Editing a minibinder against a conserved plasmid protein from Treponema primitia

Target sequence: MGYEIRFLDSALEDVDSIIVYLSQFYPSTPQKFLDALERCTVNLKNNPVMYALYPDNPAFRRVVLSDYLVFYKVDEEKSLVEIYRILHGSRNLSQNIPEQGSQ

Starting binder: MKIDKEIEKLLEEIKRTFKEFIDKIEKISNRYDEESAKILIRLYKKLFYVKVLQILIEYIEEKKKEK

Folding the sequences together gives this model.
């Protein structure tokens, strides 16, 4: 069990938007996304540095979940993983990550 | 009421959806610490509400087609 997982408000808003969007398709689609995100939190609790640093902004690490990218930071002193954003992989990520400014 | 079977079928579908949600909450509560579980339950609760709304909308649309 190692680390605590915390979703920042921005990441929670990302998930909310993703669920609403995916719910316009098949009912199983948002369920599969949430199940994948749940498995991601298990992996991060056990090995928070398992995934690579994001080359364009190494303050973050990046997990690939199907068409989505999860951006997170590790606070080793607090044993904490902070999930900042969950974005579609086709977006211009430098403009959508909160610490770089917005469009 | 004259449509007791249709409403009973609707209620059974909602009950099934609710049971699936409760089963997921129990698994999350057993697997995660309290803070992580609260967050994940919040996300699955949103999905549950969307599923129930879809069931209700489909029922209303089906009623219109039968009339």
């Amino acid at each position: 069990m190692g680390y605590e997982i915390r979703f920042l408000d921005s990441a929670l808003e990302d998930v909310d938007s993703i669920i609403v969007y995916l719910s316009q398709f098949y009912p199983s689609t948002p369920q599969k996304f949430l199940d994948a995100l749940e498995r991601c939190t298990v992996n991060l609790k056990n090995n928070p540095v398992m995934y690579a640093l994001y080359p364009d902004n190494p303050a973050f690490r990046r997990v690939v979940l199907s068409d989505y990218l999860v951006f997170y930071k590790v606070d080793e002193e607090k044993s904490l993983v902070e999930i900042y954003r969950i974005l579609h992989g086709s977006r211009n990520l430098s403009q959508n990550i909160p610490e770089q400014g917005s469009q | 009421m004259k449509i007791d079977k249709e409403i009973e079928k609707l209620l059974e579908e909602i009950k099934r959806t609710f049971k699936e949600f409760i089963d997921k909450i129990e698994k999350i509560s057993n697997r995660y610490d309290e803070e992580s579980a609260k967050i994940l339950i919040r996300l699955y609760k949103k999905l549950f509400y969307v599923k129930v709304l879809q069931i209700l909308i489909e029922y209303i649309e089906e009623k219109k087609k039968e009339k």

All structures and binding effects described here are computed, not measured.

1. What do the binder edits L11E, Y32H, K46L and L47A do together? The candidate ranks lower than the start, which remains the running best. K46L removes a salt bridge to target D16, and L47A shortens a side chain resting on target P30, Q31 and L34. The model cannot place this binder reliably, so any new contacts are unknown.

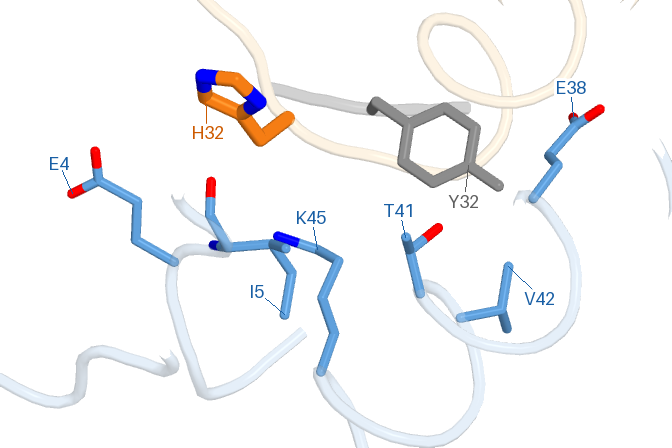
Y32H overlaid on the earlier pose, with the old side chain gray, the new one orange and target residues, including E38, V42 and K45, blue. Throughout, dashed lines are the polar contacts of just the one model drawn; the text goes by what most predictions agree on, which may be fewer bonds.

2. How does a candidate with K24R, L40V, R42L and Y44M fare? It is a predicted loss, with no dependable pose. Y44, on the binder's second helix, lies against target L34 and hydrogen-bonds to D35, E38 and the nearby backbone. Methionine lacks its ring and hydroxyl, a plausible cost.

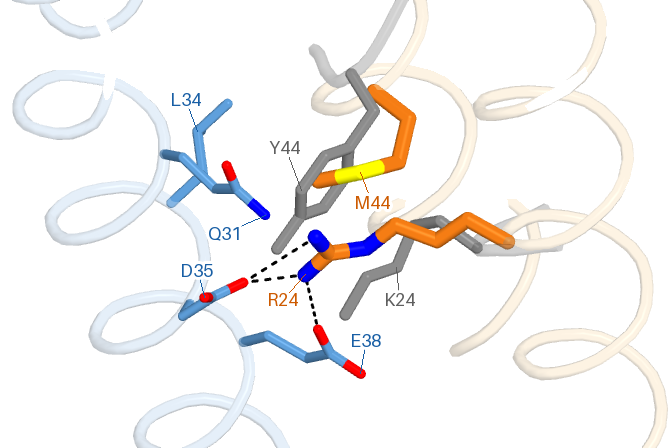
Y44M and K24R beside target Q31, L34, D35 and E38.

3. What follows from R31M, S36W, K46W and K51L? These edits are expected to reduce affinity. Binder R31 and K46 form salt bridges with target E38 and D16, respectively, which uncharged replacements cannot keep. With the pose uncertain, the fit of the bulky tryptophans is unknown.

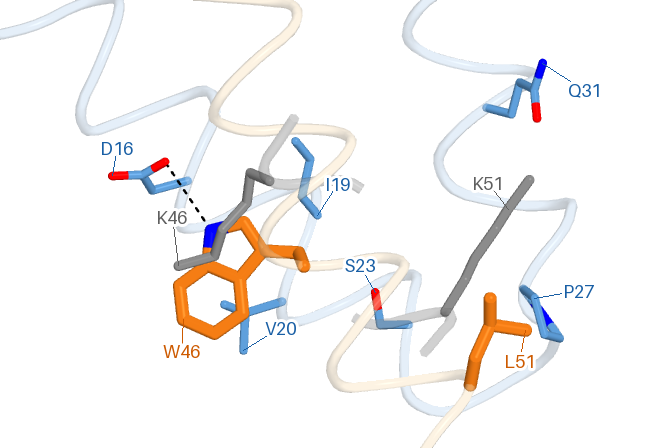
K46W and K51L near target D16, I19, P27 and Q31.

4. Where do Y32L, E35K, L43V and V50F leave the binder? It is less likely to bind, by the model, and has no clear placement. E35K removes a negative charge near target E4, but smaller side chains may sacrifice the packing of binder Y32 on target E38 and V42, and of binder L43 on target V15.

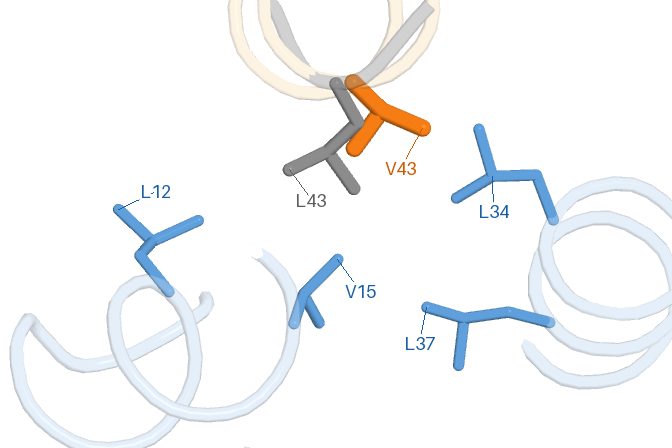
L43V overlaid on the earlier pose, among target L12, V15, L34 and L37.

5. What happens with L40A and K51P? The pair ranks lower, leaving the pose unresolved. Alanine trims a leucine that leans on target E38. Binder K51 only grazes target Q31, but proline could distort the second helix, so either edit may be responsible.

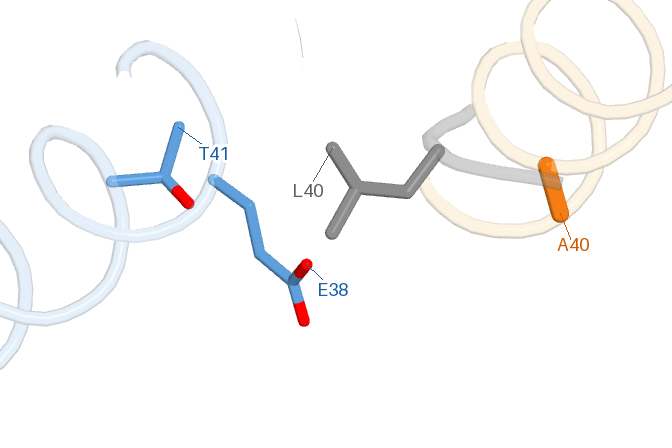
L40A beside target E38 and T41.

6. How do D33G and Y44E compare with the running best? They bring a predicted loss. Glycine removes the binder loop's salt bridge to target K45. Glutamate puts a negative charge where tyrosine meets target D35 and E38, suggesting repulsion, though there is no reliable pose to check.

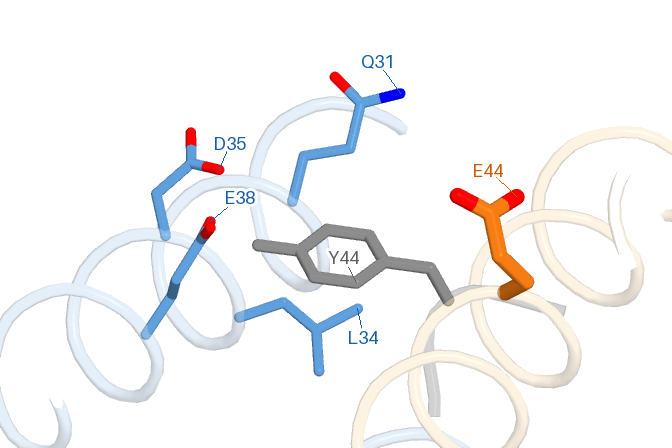
Y44E with target Q31, L34, D35 and E38.

7. What about L43M with Y44D? This candidate ranks lower and cannot be placed with confidence. Methionine keeps the hydrophobic character of the leucine touching target V15. Aspartate seems the likelier problem, since it replaces an aromatic hydrogen-bond donor with an acid beside the target's own acids.

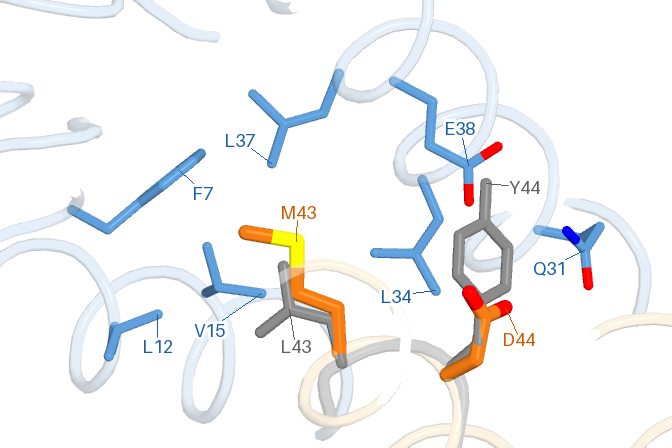
L43M and Y44D among target F7, V15, L34, L37 and E38.

8. What is the effect of L47I and Q54F? Affinity is expected to fall, and the pose is uncertain. Isoleucine branches nearer the backbone than leucine and may fit less well against target P30, Q31 and L34. Phenylalanine cannot supply binder Q54's hydrogen bond to the backbone of target S23.

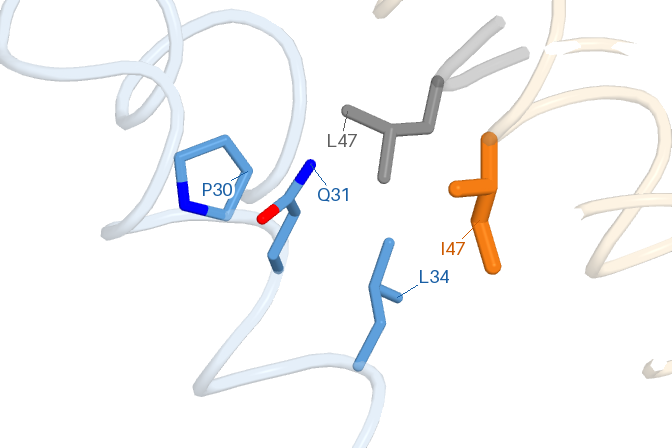
L47I beside target P30, Q31 and L34.

9. How does the binder respond to R31E, Y32H, L43M and F48Y? It shows a large predicted gain and becomes the running best, carrying all four edits forward. Where leucine touches target V15, flexible M43 also reaches target F7, L34 and L37, apparently filling a hydrophobic patch. Binder Y48 adds a hydrogen bond to target Q31, and binder H32 gains one to target E38 while giving up packing on V42. R31E swaps a salt bridge to target E38 for a like charge, so the other edits may be outweighing a cost.

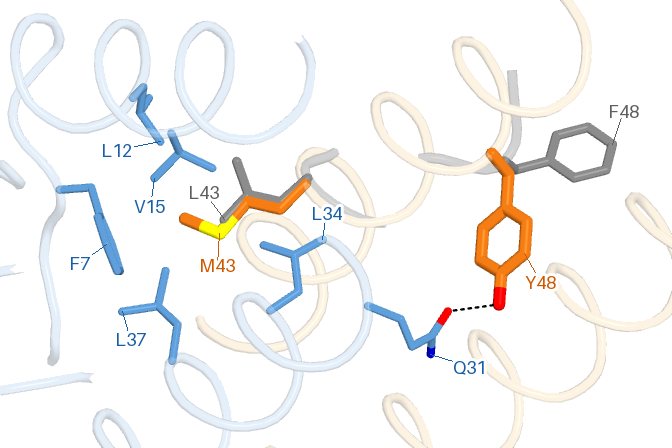
L43M and F48Y with target F7, V15, Q31, L34 and L37.

10. What comes of adding S36N, Y44M, K46R and L47I? The candidate ranks far lower, with no trustworthy pose. In the running best, S36 hydrogen-bonds to target K45, while binder K46 and L47 both touch target I19. Any of these contacts could suffer, and methionine again forfeits the tyrosine's hydrogen bonds.

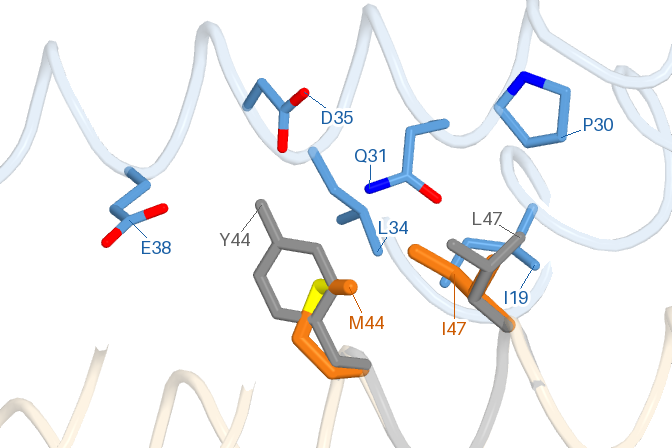
L47I and Y44M overlaid on the earlier pose, near target I19, Q31, L34, D35 and E38.

11. How do L40N and L47I fare as a pair? They make binding far less likely, by the model. Polar asparagine may substitute poorly for leucine against target E38, and isoleucine may disturb packing on target I19, P30, Q31 and L34. No clear pose emerges to distinguish these explanations.

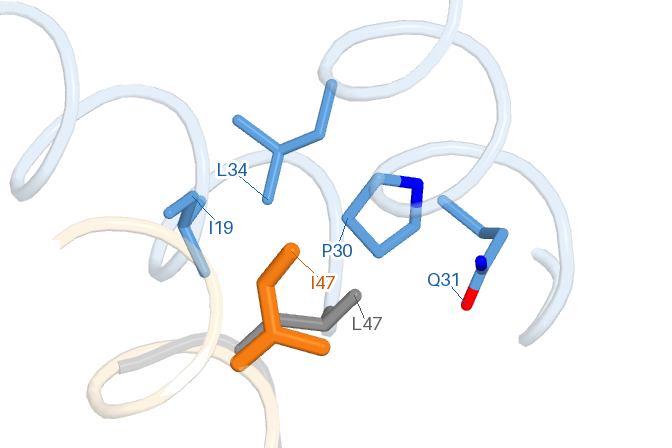
L47I overlaid on the earlier pose, beside target I19, P30, Q31 and L34.

12. What do L47A and V50L change? They are expected to enhance affinity, and both join the running best. Valine only brushes target I19, V20 and S23, whereas the longer L50 packs against them. Binder A47 gives up leucine's packing, but its backbone hydrogen-bonds to target Q31. Elsewhere, binder K46 regains its salt bridge to target D16, while binder K24 and Y44 lose their bonds to target E38. Shifting bulk along the helix may seat it better; candidate 1 also contains L47A, so context probably matters.

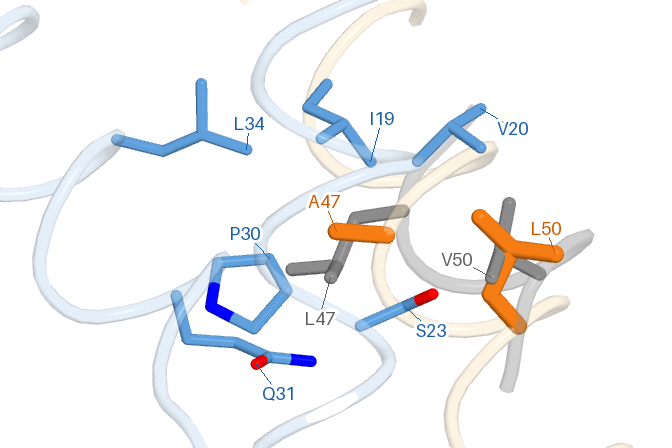
L47A and V50L with target I19, V20, S23, P30, Q31 and L34.

13. Where does a candidate with S36L and K51A rank? It ranks far lower. Binder L36 packs against target I5 and T41, and binder A51 against target P27. However, serine's hydrogen bond to target K45 disappears, and binder H32 loses its hold on target E38. The added packing seems not to repay these polar contacts.

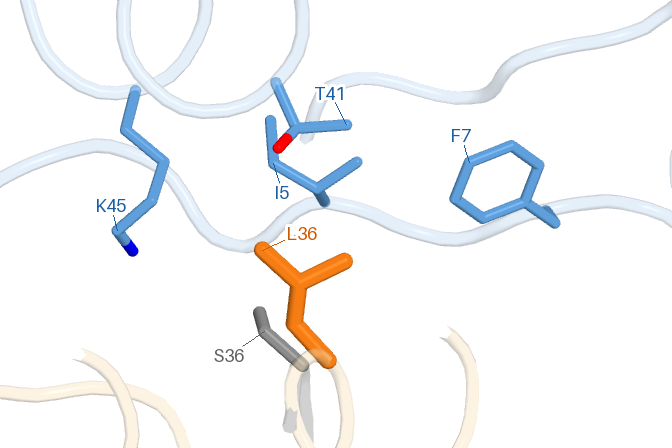
S36L among target I5, F7, T41 and K45.

14. What results from E13R, A47I, Y48Q and Q54M? The predicted loss is large, and the pose is unresolved. Binder E13 and Q54 have little or no target contact, so suspicion falls near target Q31, where isoleucine adds branched bulk and glutamine removes the ring that binder Y48 rests there.

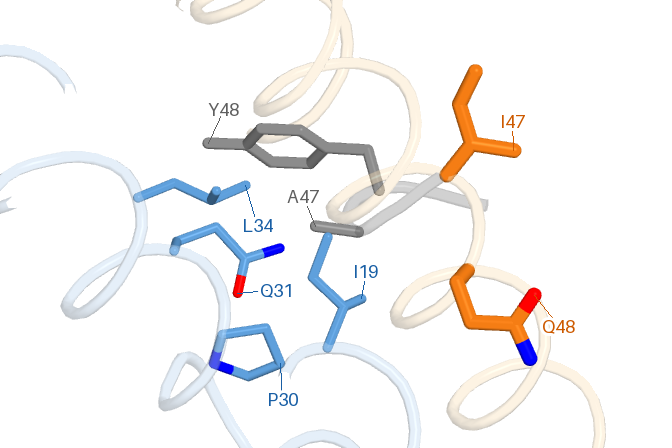
A47I and Y48Q overlaid on the earlier pose, near target I19, P30, Q31 and L34.

15. How do E31I, H32F, I39F and E58Q affect binding? They are expected to reduce affinity sharply. E31I removes the like charge near target E38, but phenylalanine cannot reproduce binder H32's hydrogen bonds to target E38 and K45. I39F might also crowd target F7, although the model offers no firm placement.

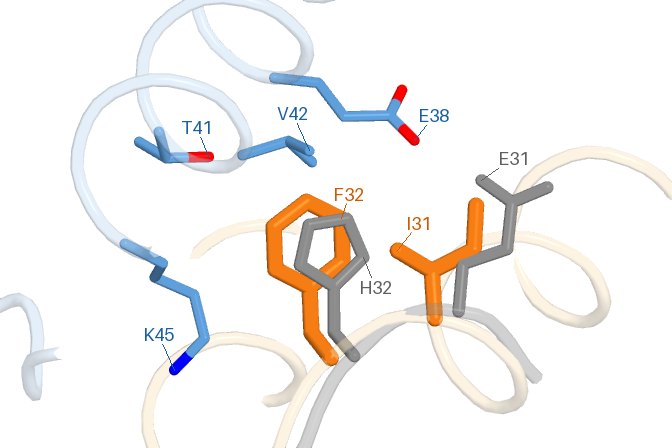
H32F and E31I beside target E38, T41, V42 and K45.

16. What do E13R, E31D, L40Y and Y44R produce? The candidate ranks far lower and adopts a different pose. Binder position 40 leaves target E38 for V15, D16, I19 and L34. Position 44 leaves target L34 and D35 to pack on L12 and form a salt bridge with D16. These reasonable-looking contacts do not themselves explain the loss.

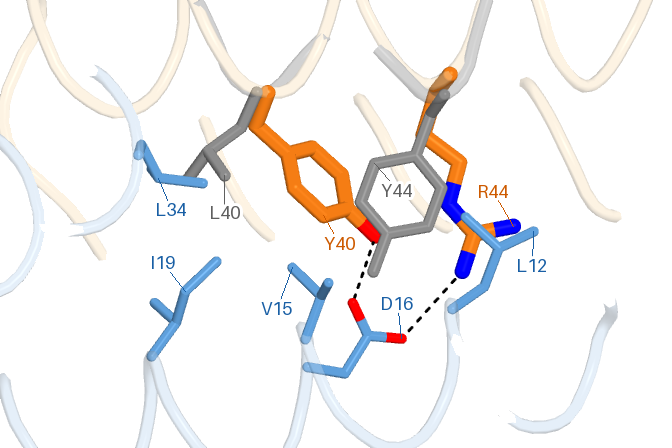
Y44R and L40Y with the old binder overlaid on the new pose, near target L12, V15, D16, I19 and L34.

Candidate 12 is the overall best. It carries R31E, Y32H, L43M, L47A, F48Y and V50L, ranks far higher than the start and has a confidently predicted interface.

Final binder: MKIDKEIEKLLEEIKRTFKEFIDKIEKISNEHDEESAKILIRMYKKAYYLKVLQILIEYIEEKKKEK

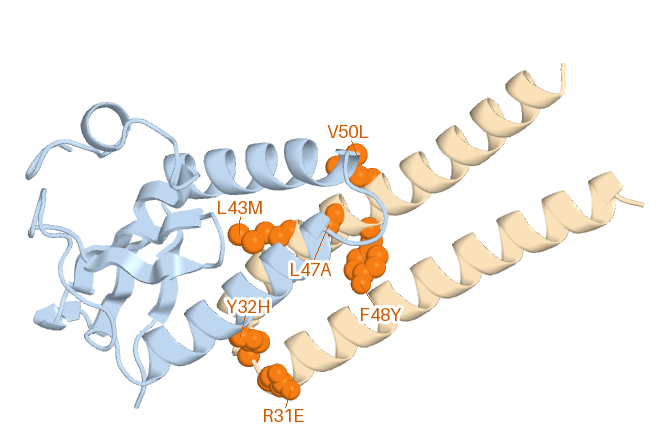
The final complex, with the target pale blue, the binder pale orange and side chains that differ from the start as orange spheres.

The predictions favor hydrophobic side chains along the binder's second helix: I39 against target F7, flexible M43 among target F7, V15, L34 and L37, and L50 against target I19, V20 and S23, paired with a small alanine at 47. They also favor tyrosines at 44 and 48, the first packing and hydrogen-bonding around target L34 and D35, the second resting on target Q31.

Around this core, the preferred contacts are polar. Binder H32, D33 and S36 engage target K45, with H32 also reaching target E38, while binder K24 and K46 pair with target D35 and D16, respectively.

The model disfavors every candidate that replaces binder L40 or Y44, enlarges S36 or puts isoleucine at 47. No edit is tested alone, so these are patterns across combinations, but they suggest avoiding such changes and adding hydrophobic reach only where the surrounding polar network largely survives.